# Mutating a minibinder against a bacterial iron-only hydrogenase system regulator

The target is a bacterial iron-only hydrogenase system regulator.

Target sequence: MKKIVILGIHITNIVKDAVIVQDILTKFGCSIKTRLGLHDIEEDYTQTKRLILLELSGDEDEMQKLENELLKIEGLEVQKMTF

Starting binder sequence: GKVLKVSISPSRSGLENEDVKYLARVAVEAAEKIAKEGEKDENKGLNQILDIFIKEAVKRGFNLIDFQTKNSLILFLKDKEGESILIRYEYVDN

The two are predicted to dock like this:
């Protein structure tokens, strides 16, 4: 039975973290089957929040590297669900 | 080769909405920009398009939901009045 792995990433400091998170997601694009972005849009870009949900696939070592890179970002909220 | 296909579906009343029409034009222009620049990494190209639309959503007061697979990006933008536009990008074989 295949496991389903979902990462949740909540970006609340968009000025500090948005570019760094995007670069990581680009680097590990082969491990990301599906990405859903929910945006809490504000008139001021700096107050915008993003919730990113990733359905992961492929090599488990690469999935773990992706998660580890995200966890290195101080203050970034990251949660994992496995089904 | 692959080519980038774009599909644009405004809400029925959105066909007369100036912001929705502008976003439709942005959708075409973004695809042309990616094609002109020759970006070969499909995921990187789709992420560049997403960045454009996040900034446009902020500027024009639209909510944005995006959905991305390895070779496709779907953008759903909706303003406070309920006007919306669905934009789908997909890399397809030429």
């Amino acid at each position: 039975m295949k496991k389903i792995v979902i990462l949740g990433i909540h970006i609340t400091n968009i000025v500090k973290d948005a570019v760094i998170v995007q670069d990581i997601l680009t680097k590990f694009g082969c491990s990301i089957k599906t990405r859903l972005g929910l945006h809490d849009i504000e008139e001021d870009y700096t107050q915008t929040k993003r919730l990113i949900l990733l359905e992961l696939s492929g090599d488990e070592d690469e999935m773990q590297k992706l998660e580890n890179e995200l966890l290195k970002i101080e203050g970034l909220e990251v949660q994992k669900m496995t089904f | 080769g692959k080519v980038l296909k774009v599909s644009i579906s405004p809400s029925r009343s959105g066909l007369e909405n100036e912001d929705v029409k502008y976003l439709a034009r942005v959708a075409v222009e973004a695809a042309e920009k990616i094609a002109k620049e020759g970006e070969k990494d499909e995921n990187k190209g789709l992420n560049q398009i997403l960045d454009i639309f996040i900034k446009e959503a902020v500027k024009r007061g639209f909510n944005l939901i995006d959905f991305q697979t390895k070779n496709s990006l779907i953008l759903f933008l909706k303003d406070k009045e309920g006007e919306s536009i669905l934009i789908r990008y997909e890399y397809v074989d030429n």

Every structure and every effect on binding described here is computed, by a model that predicts the complex and rates its interface, and none is measured.

## Step 1: D51Y

Binder D51, in helix 3, only grazes target Q22. What happens when a large aromatic tyrosine replaces this small acid?

Prediction: Binding is essentially unchanged in the model, and the starting design remains the incumbent, the best design so far. Y51 rests against target V19, but this added hydrophobic contact seems to bring no net benefit.

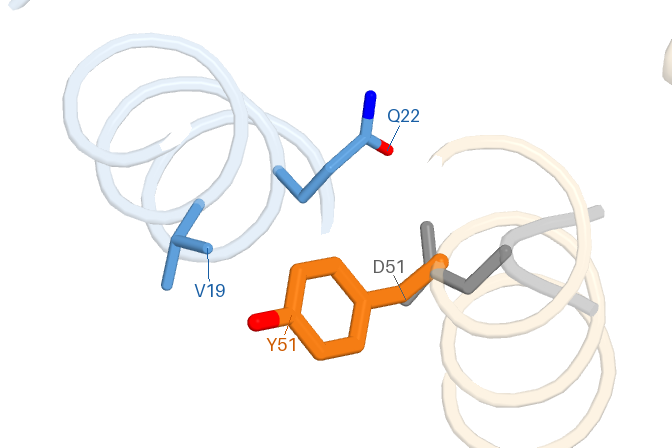
D51Y near target V19 and Q22, with the old side chain in gray, the new one in orange and target residues in blue. These views use one predicted model apiece and draw its polar contacts as dashes; the description keeps to bonds found in a majority of the models.

## Step 2: K70P

K70 lies in a binder loop, lightly brushing target G29, C30, I32 and K33. How does the design respond to proline, which removes the charge and constrains the backbone?

Prediction: The variant is about level with the incumbent by the score and is not kept. P70 retains faint contact with target I32 and K33, which suggests that the lysine contributes little here.

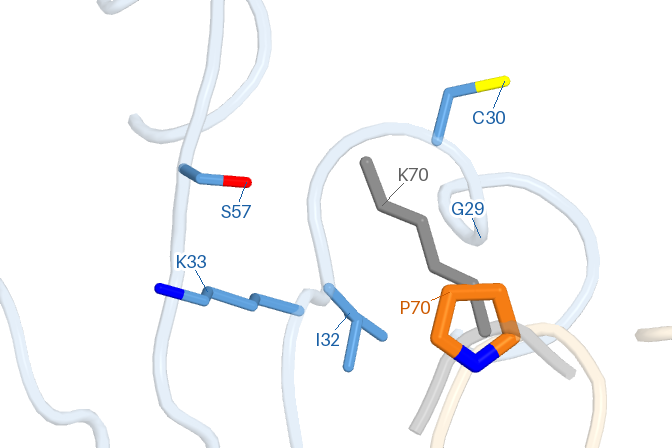
K70P beside target G29, C30, I32, K33 and S57.

## Step 3: D51S

Back in helix 3, binder D51 has only its marginal contact with target Q22. What does a small, neutral serine do there?

Prediction: Predicted binding is improved, and the D51S design becomes the incumbent. S51 forms a hydrogen bond with target Q22. Tyrosine also removes the charge yet gains nothing, so the likely advantage is a short side chain that places its hydroxyl at the right distance from the glutamine amide.

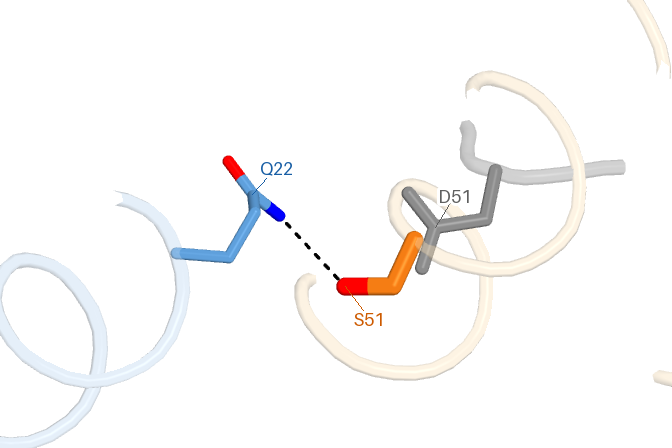
D51S next to target Q22.

## Step 4: F67L

F67, on binder strand 2, sits against target T34. Does it matter if leucine takes the place of the aromatic ring?

Prediction: Modelled binding hardly moves, so the incumbent keeps F67. L67 leans on target L36 instead, while binder N47 and Q68 gain hydrogen bonds to target R35. One hydrophobic side chain can apparently stand in for the other, and the extra bonds yield no overall advantage.

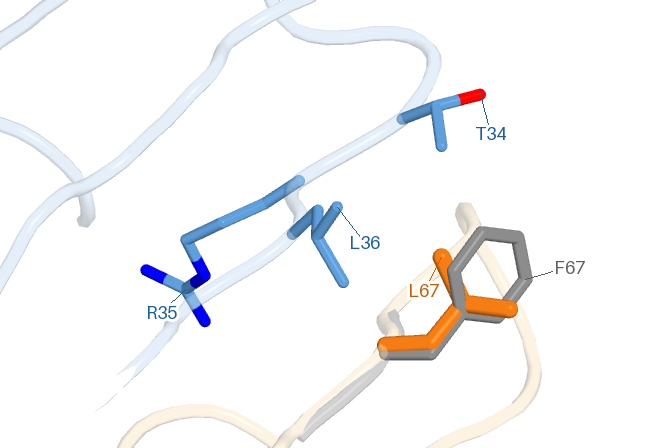
F67L with target T34, R35 and L36.

## Step 5: I54D/F67N

Binder I54, in helix 3, nestles among target I14, Q22 and R50, while binder F67 meets target T34. What follows when both become short and polar, an aspartate and an asparagine?

Prediction: This is a far poorer predicted binder, and the incumbent stands. The model cannot place the variant reliably on the target, so there are no new contacts to interpret. Loss of hydrophobic packing is a plausible cause, though this step cannot apportion it between the mutations.

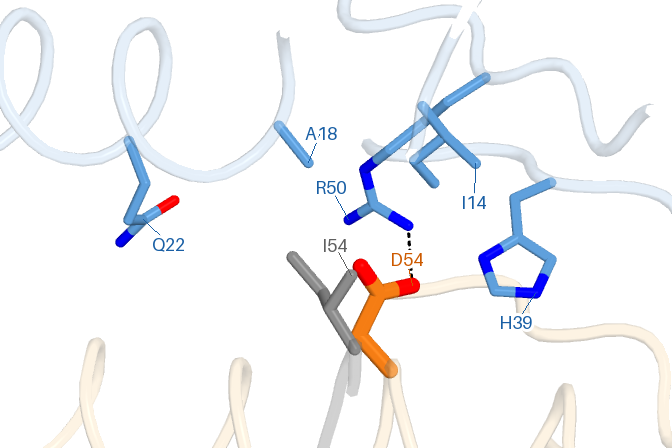
I54D among target I14, A18, Q22, H39 and R50.

## Step 6: L50A/K70S

In the incumbent, L50 of helix 3 lies against target R35, and the loop residue K70 hydrogen-bonds to the backbone of target C30 and I32. What is the effect of shortening both, to alanine and serine?

Prediction: Predicted binding is greatly reduced, and neither mutation is carried forward. No dependable bound arrangement emerges. Alanine may leave a gap beside target R35, and serine may be too short to reach the target backbone. The tolerance of K70P points suspicion toward L50A, but does not isolate it.

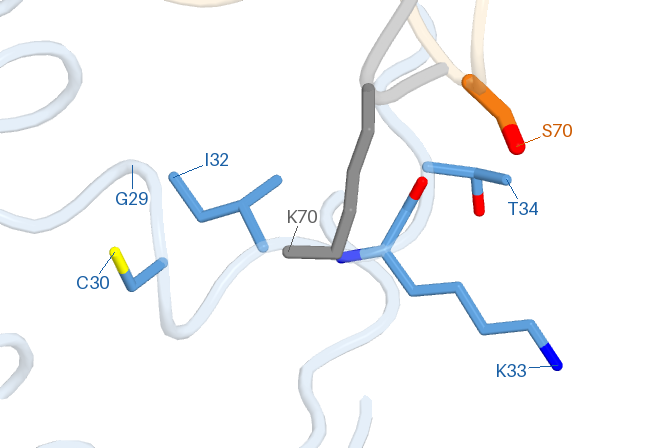
K70S, with the variant laid onto the earlier design's pose, near target G29, C30, I32, K33 and T34.

## Step 7: G61N

G61, in the binder loop after helix 3, just skims target Y45. What comes of giving this position an asparagine side chain?

Prediction: Computed binding stays about the same, as the incumbent holds its place. N61 makes only glancing contact with target I41 and Y45. A short polar amide probably covers too little of these largely nonpolar side chains to matter.

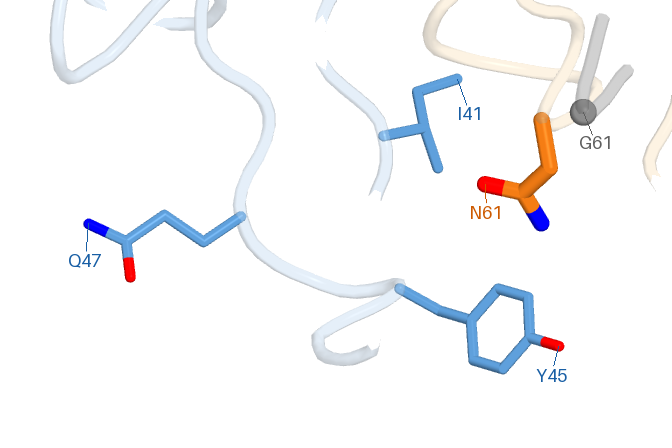
G61N near target I41, Y45 and Q47.

## Step 8: F67E

Consider binder F67 again, with its ring against target T34. How does a glutamate fare in this strand position?

Prediction: The variant is far inferior by the score and is set aside. The model finds no trustworthy way to seat it on the target. Since leucine is tolerated, the position appears to need nonpolar bulk, and partly burying a carboxylate there would carry a high cost in lost hydration.

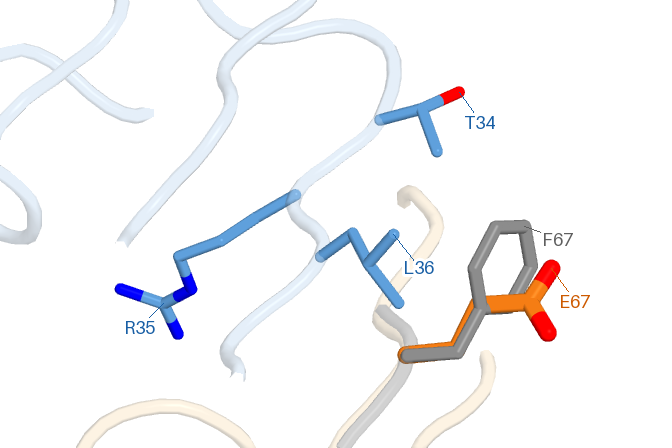
F67E beside target T34, R35 and L36.

## Step 9: D79L

D79, on binder strand 3, has no consistent contact with the target. Does exchanging it for a hydrophobic leucine make a difference?

Prediction: There is no appreciable change in predicted binding, and D79 stays. L79 also finds no lasting partner on the target, so this position presumably lies outside the working interface.

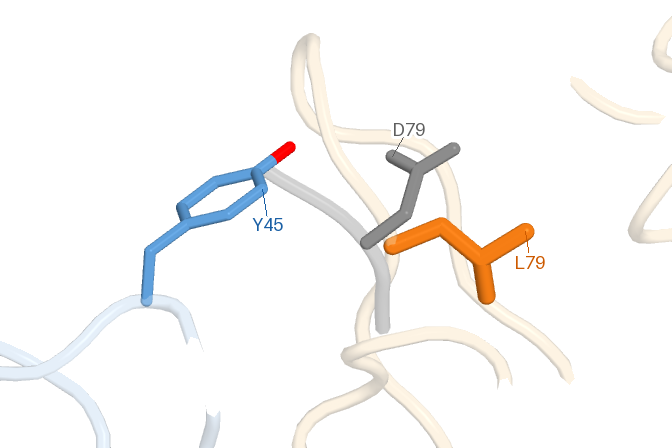
D79L, shown with target Y45.

## Step 10: A57S/G61R

Binder A57, in helix 3, scarcely reaches target H39, and binder G61 is similarly loose against target Y45. What results from adding a hydroxyl at the first position and a long arginine at the second?

Prediction: The pair makes a far better predicted binder, which becomes the incumbent. S57 hydrogen-bonds to target H39, and R61 lies against target I41 and Y45. Elsewhere, binder N47 gains a hydrogen bond to target R35, and binder V58 and F67 settle against target Y45 and L36, respectively.

Arginine's long chain and flat guanidinium group may cover a surface that asparagine could not, while serine supplies a polar partner with little added bulk. The mutations arrive together, so neither can take the credit alone.

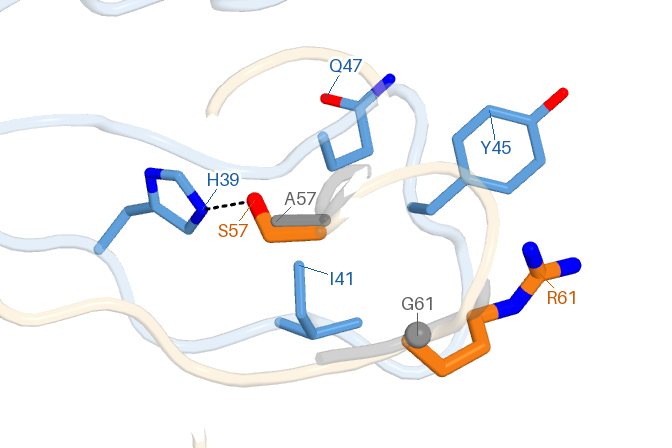
G61R and A57S with target H39, I41, Y45 and Q47.

## Step 11: F67L

Binder F67 now touches both T34 and L36 of the target. How does leucine compare in this new setting?

Prediction: The two designs are again roughly equal by the score, and F67 is retained. L67 keeps the packing with target L36, while binder K70 loses its hydrogen bonds to the backbone of target G29 and C30. Those loop bonds therefore seem to count for little.

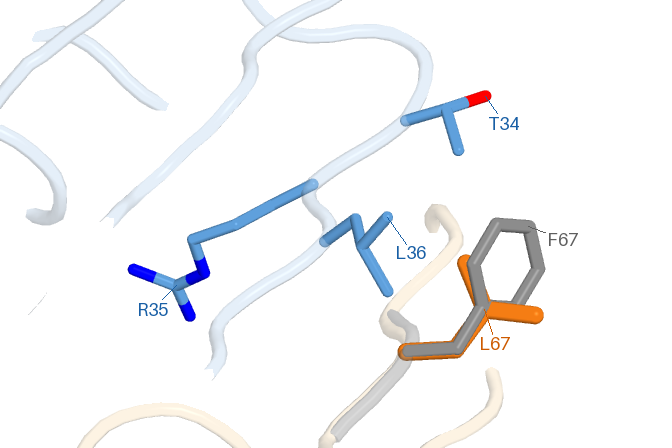
F67L alongside target T34, R35 and L36.

## Step 12: I54E

Binder I54 fits against target I14, Q22 and the positively charged R50. What happens when a negatively charged glutamate takes its place?

Prediction: Modelled binding is sharply reduced, and the incumbent is unchanged. E54 does form salt bridges with target R35 and R50, and it contacts target H39, to which binder D66 gains a hydrogen bond. However, binder N47 loses its packing with target T26 and its hydrogen bond to target R35, and binder S51 loses its bond to target Q22.

The salt bridges apparently cannot repay the loss of isoleucine's nonpolar packing and the loosened contacts along helix 3.

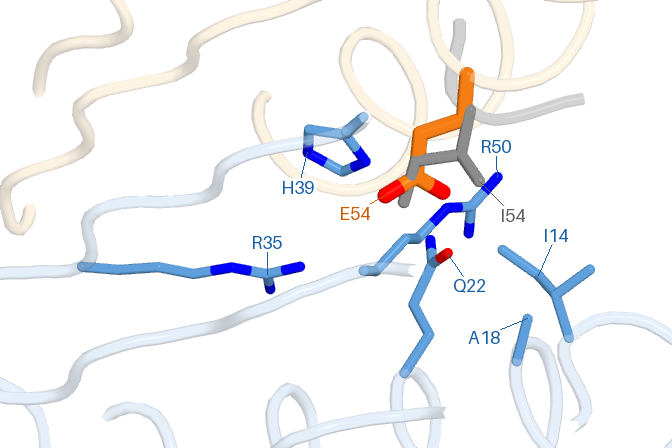
I54E among target I14, A18, Q22, R35, H39 and R50.

## Step 13: K70Y

The incumbent's K70 donates hydrogen bonds to the backbone of target G29 and C30. What does tyrosine do in this loop position?

Prediction: Predicted binding is effectively unchanged, so the mutation is not adopted. Y70 gives up those bonds and merely brushes target K33. Together with K70P, this suggests that the lysine's contacts are dispensable.

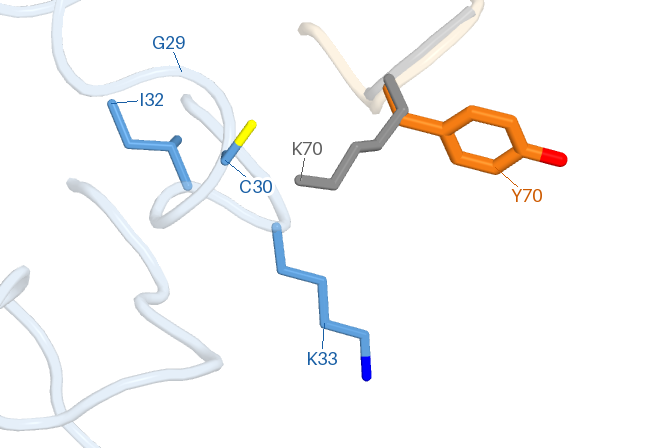
K70Y near target G29, C30, I32 and K33.

## Step 14: N47Y/K70S

Binder N47, in helix 3, rests on target T26 and hydrogen-bonds to target T26 and R35, while binder K70 bonds to the target backbone at G29 and C30. How does the design fare with tyrosine at 47 and serine at 70?

Prediction: It is a much poorer predicted binder, and the incumbent stays. Y47 only grazes target Q22, S70 has no stable target contact, and binder V58 no longer packs against target Y45.

A bulky ring probably cannot reproduce asparagine's compact hydrogen bonding. N47Y is the likelier cause, given that position 70 accepts proline and tyrosine, but K70S has not been tested alone and cannot be cleared.

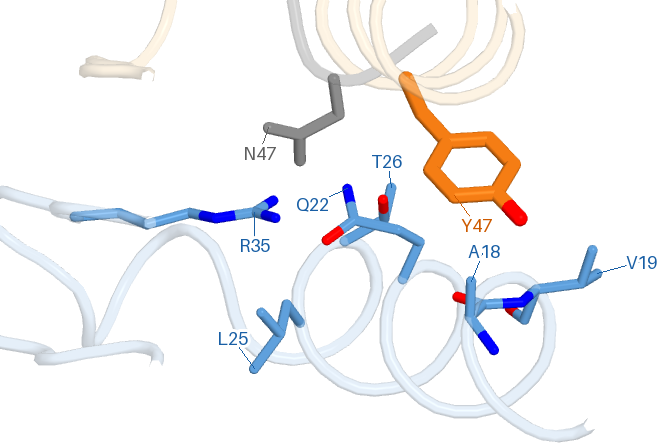
N47Y with target A18, V19, Q22, L25, T26 and R35.

## Step 15: Q68M

Q68, on binder strand 2, pairs with target R35 through backbone hydrogen bonding. Does anything change with methionine, similar in length but nonpolar?

Prediction: The variant is superior by the score and takes over as the incumbent. M68 keeps the same backbone pairing. Binder N47 trades its hydrogen bond to target T26 for one to target Q22, and binder F67 loses its packing with target L36. These contacts do not clearly explain the gain.

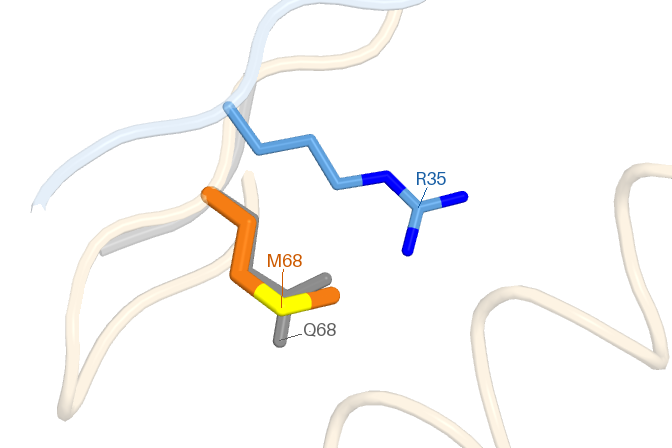
Q68M next to target R35.

## Step 16: F62W

Binder F62, in the loop before strand 2, makes slight contact with target H39 and I41. What is the effect of enlarging its ring to tryptophan?

Prediction: Computed binding is reduced, and the incumbent keeps F62. W62 makes a backbone hydrogen bond to target H39, and binder V58 gains contact with target I14. The added contacts do not account for the decline, although the larger ring may strain the loop.

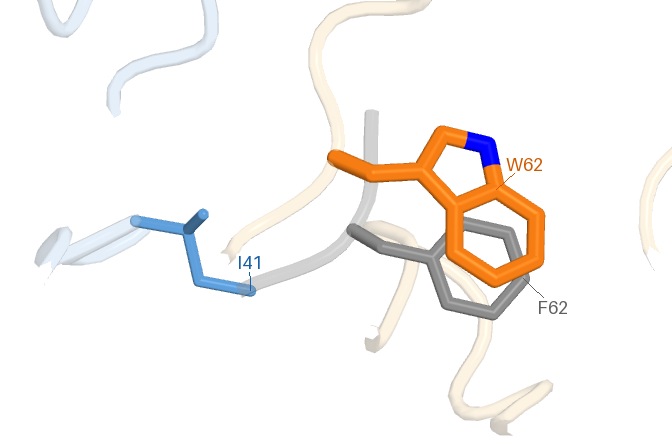
F62W beside target I41.

## The design with D51S/A57S/G61R/Q68M

The best design overall is the incumbent from step 15, carrying D51S/A57S/G61R/Q68M. It is a far better predicted binder than the start, and its interface is modelled with confidence.

Final binder sequence: GKVLKVSISPSRSGLENEDVKYLARVAVEAAEKIAKEGEKDENKGLNQILSIFIKESVKRRFNLIDFMTKNSLILFLKDKEGESILIRYEYVDN

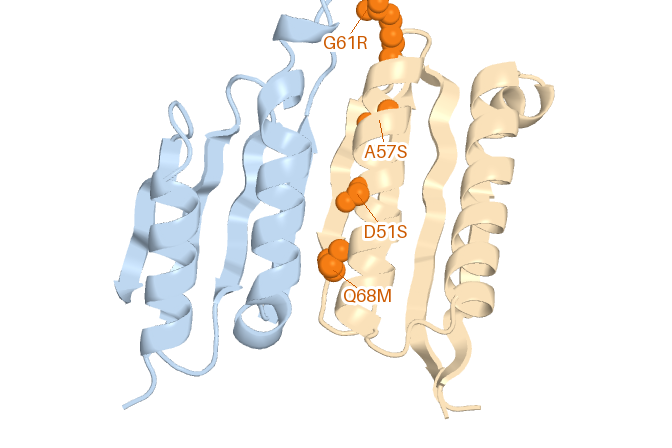
The whole final complex, with the target in pale blue, the binder in pale orange and the side chains that differ from the start as orange spheres.

## What does this target want from a binder?

The predictions favor a binder that pairs a strand with the target's own and lays a helix alongside. On strand 2, binder L64, D66 and M68 make backbone hydrogen bonds with target H39, G37 and R35, respectively. Binder I65 rests on target L38, and binder D66 forms a salt bridge with target R50. Binder position 67 favors a hydrophobic residue, either phenylalanine or leucine, and methionine is preferred to glutamine at 68.

Along helix 3, the model favors a nonpolar center flanked by compact polar side chains. Binder L50 and I54 supply the packing around target Q22 and R50. Binder N47 hydrogen-bonds to target Q22 and R35, and a serine at 51 also reaches target Q22. Serine at 57 and arginine at 61 are favored as a pair, the first bonding to target H39 and the second covering target I41 and Y45.

The predictions argue against glutamate at binder position 54 or 67, even where salt bridges form, and against tryptophan at 62. They also strongly disfavor I54D/F67N, L50A/K70S and N47Y/K70S, each judged only as a pair. Single mutations at binder positions 70 and 79 make little difference, so the positions to protect are those on the paired strand and the target-facing side of helix 3.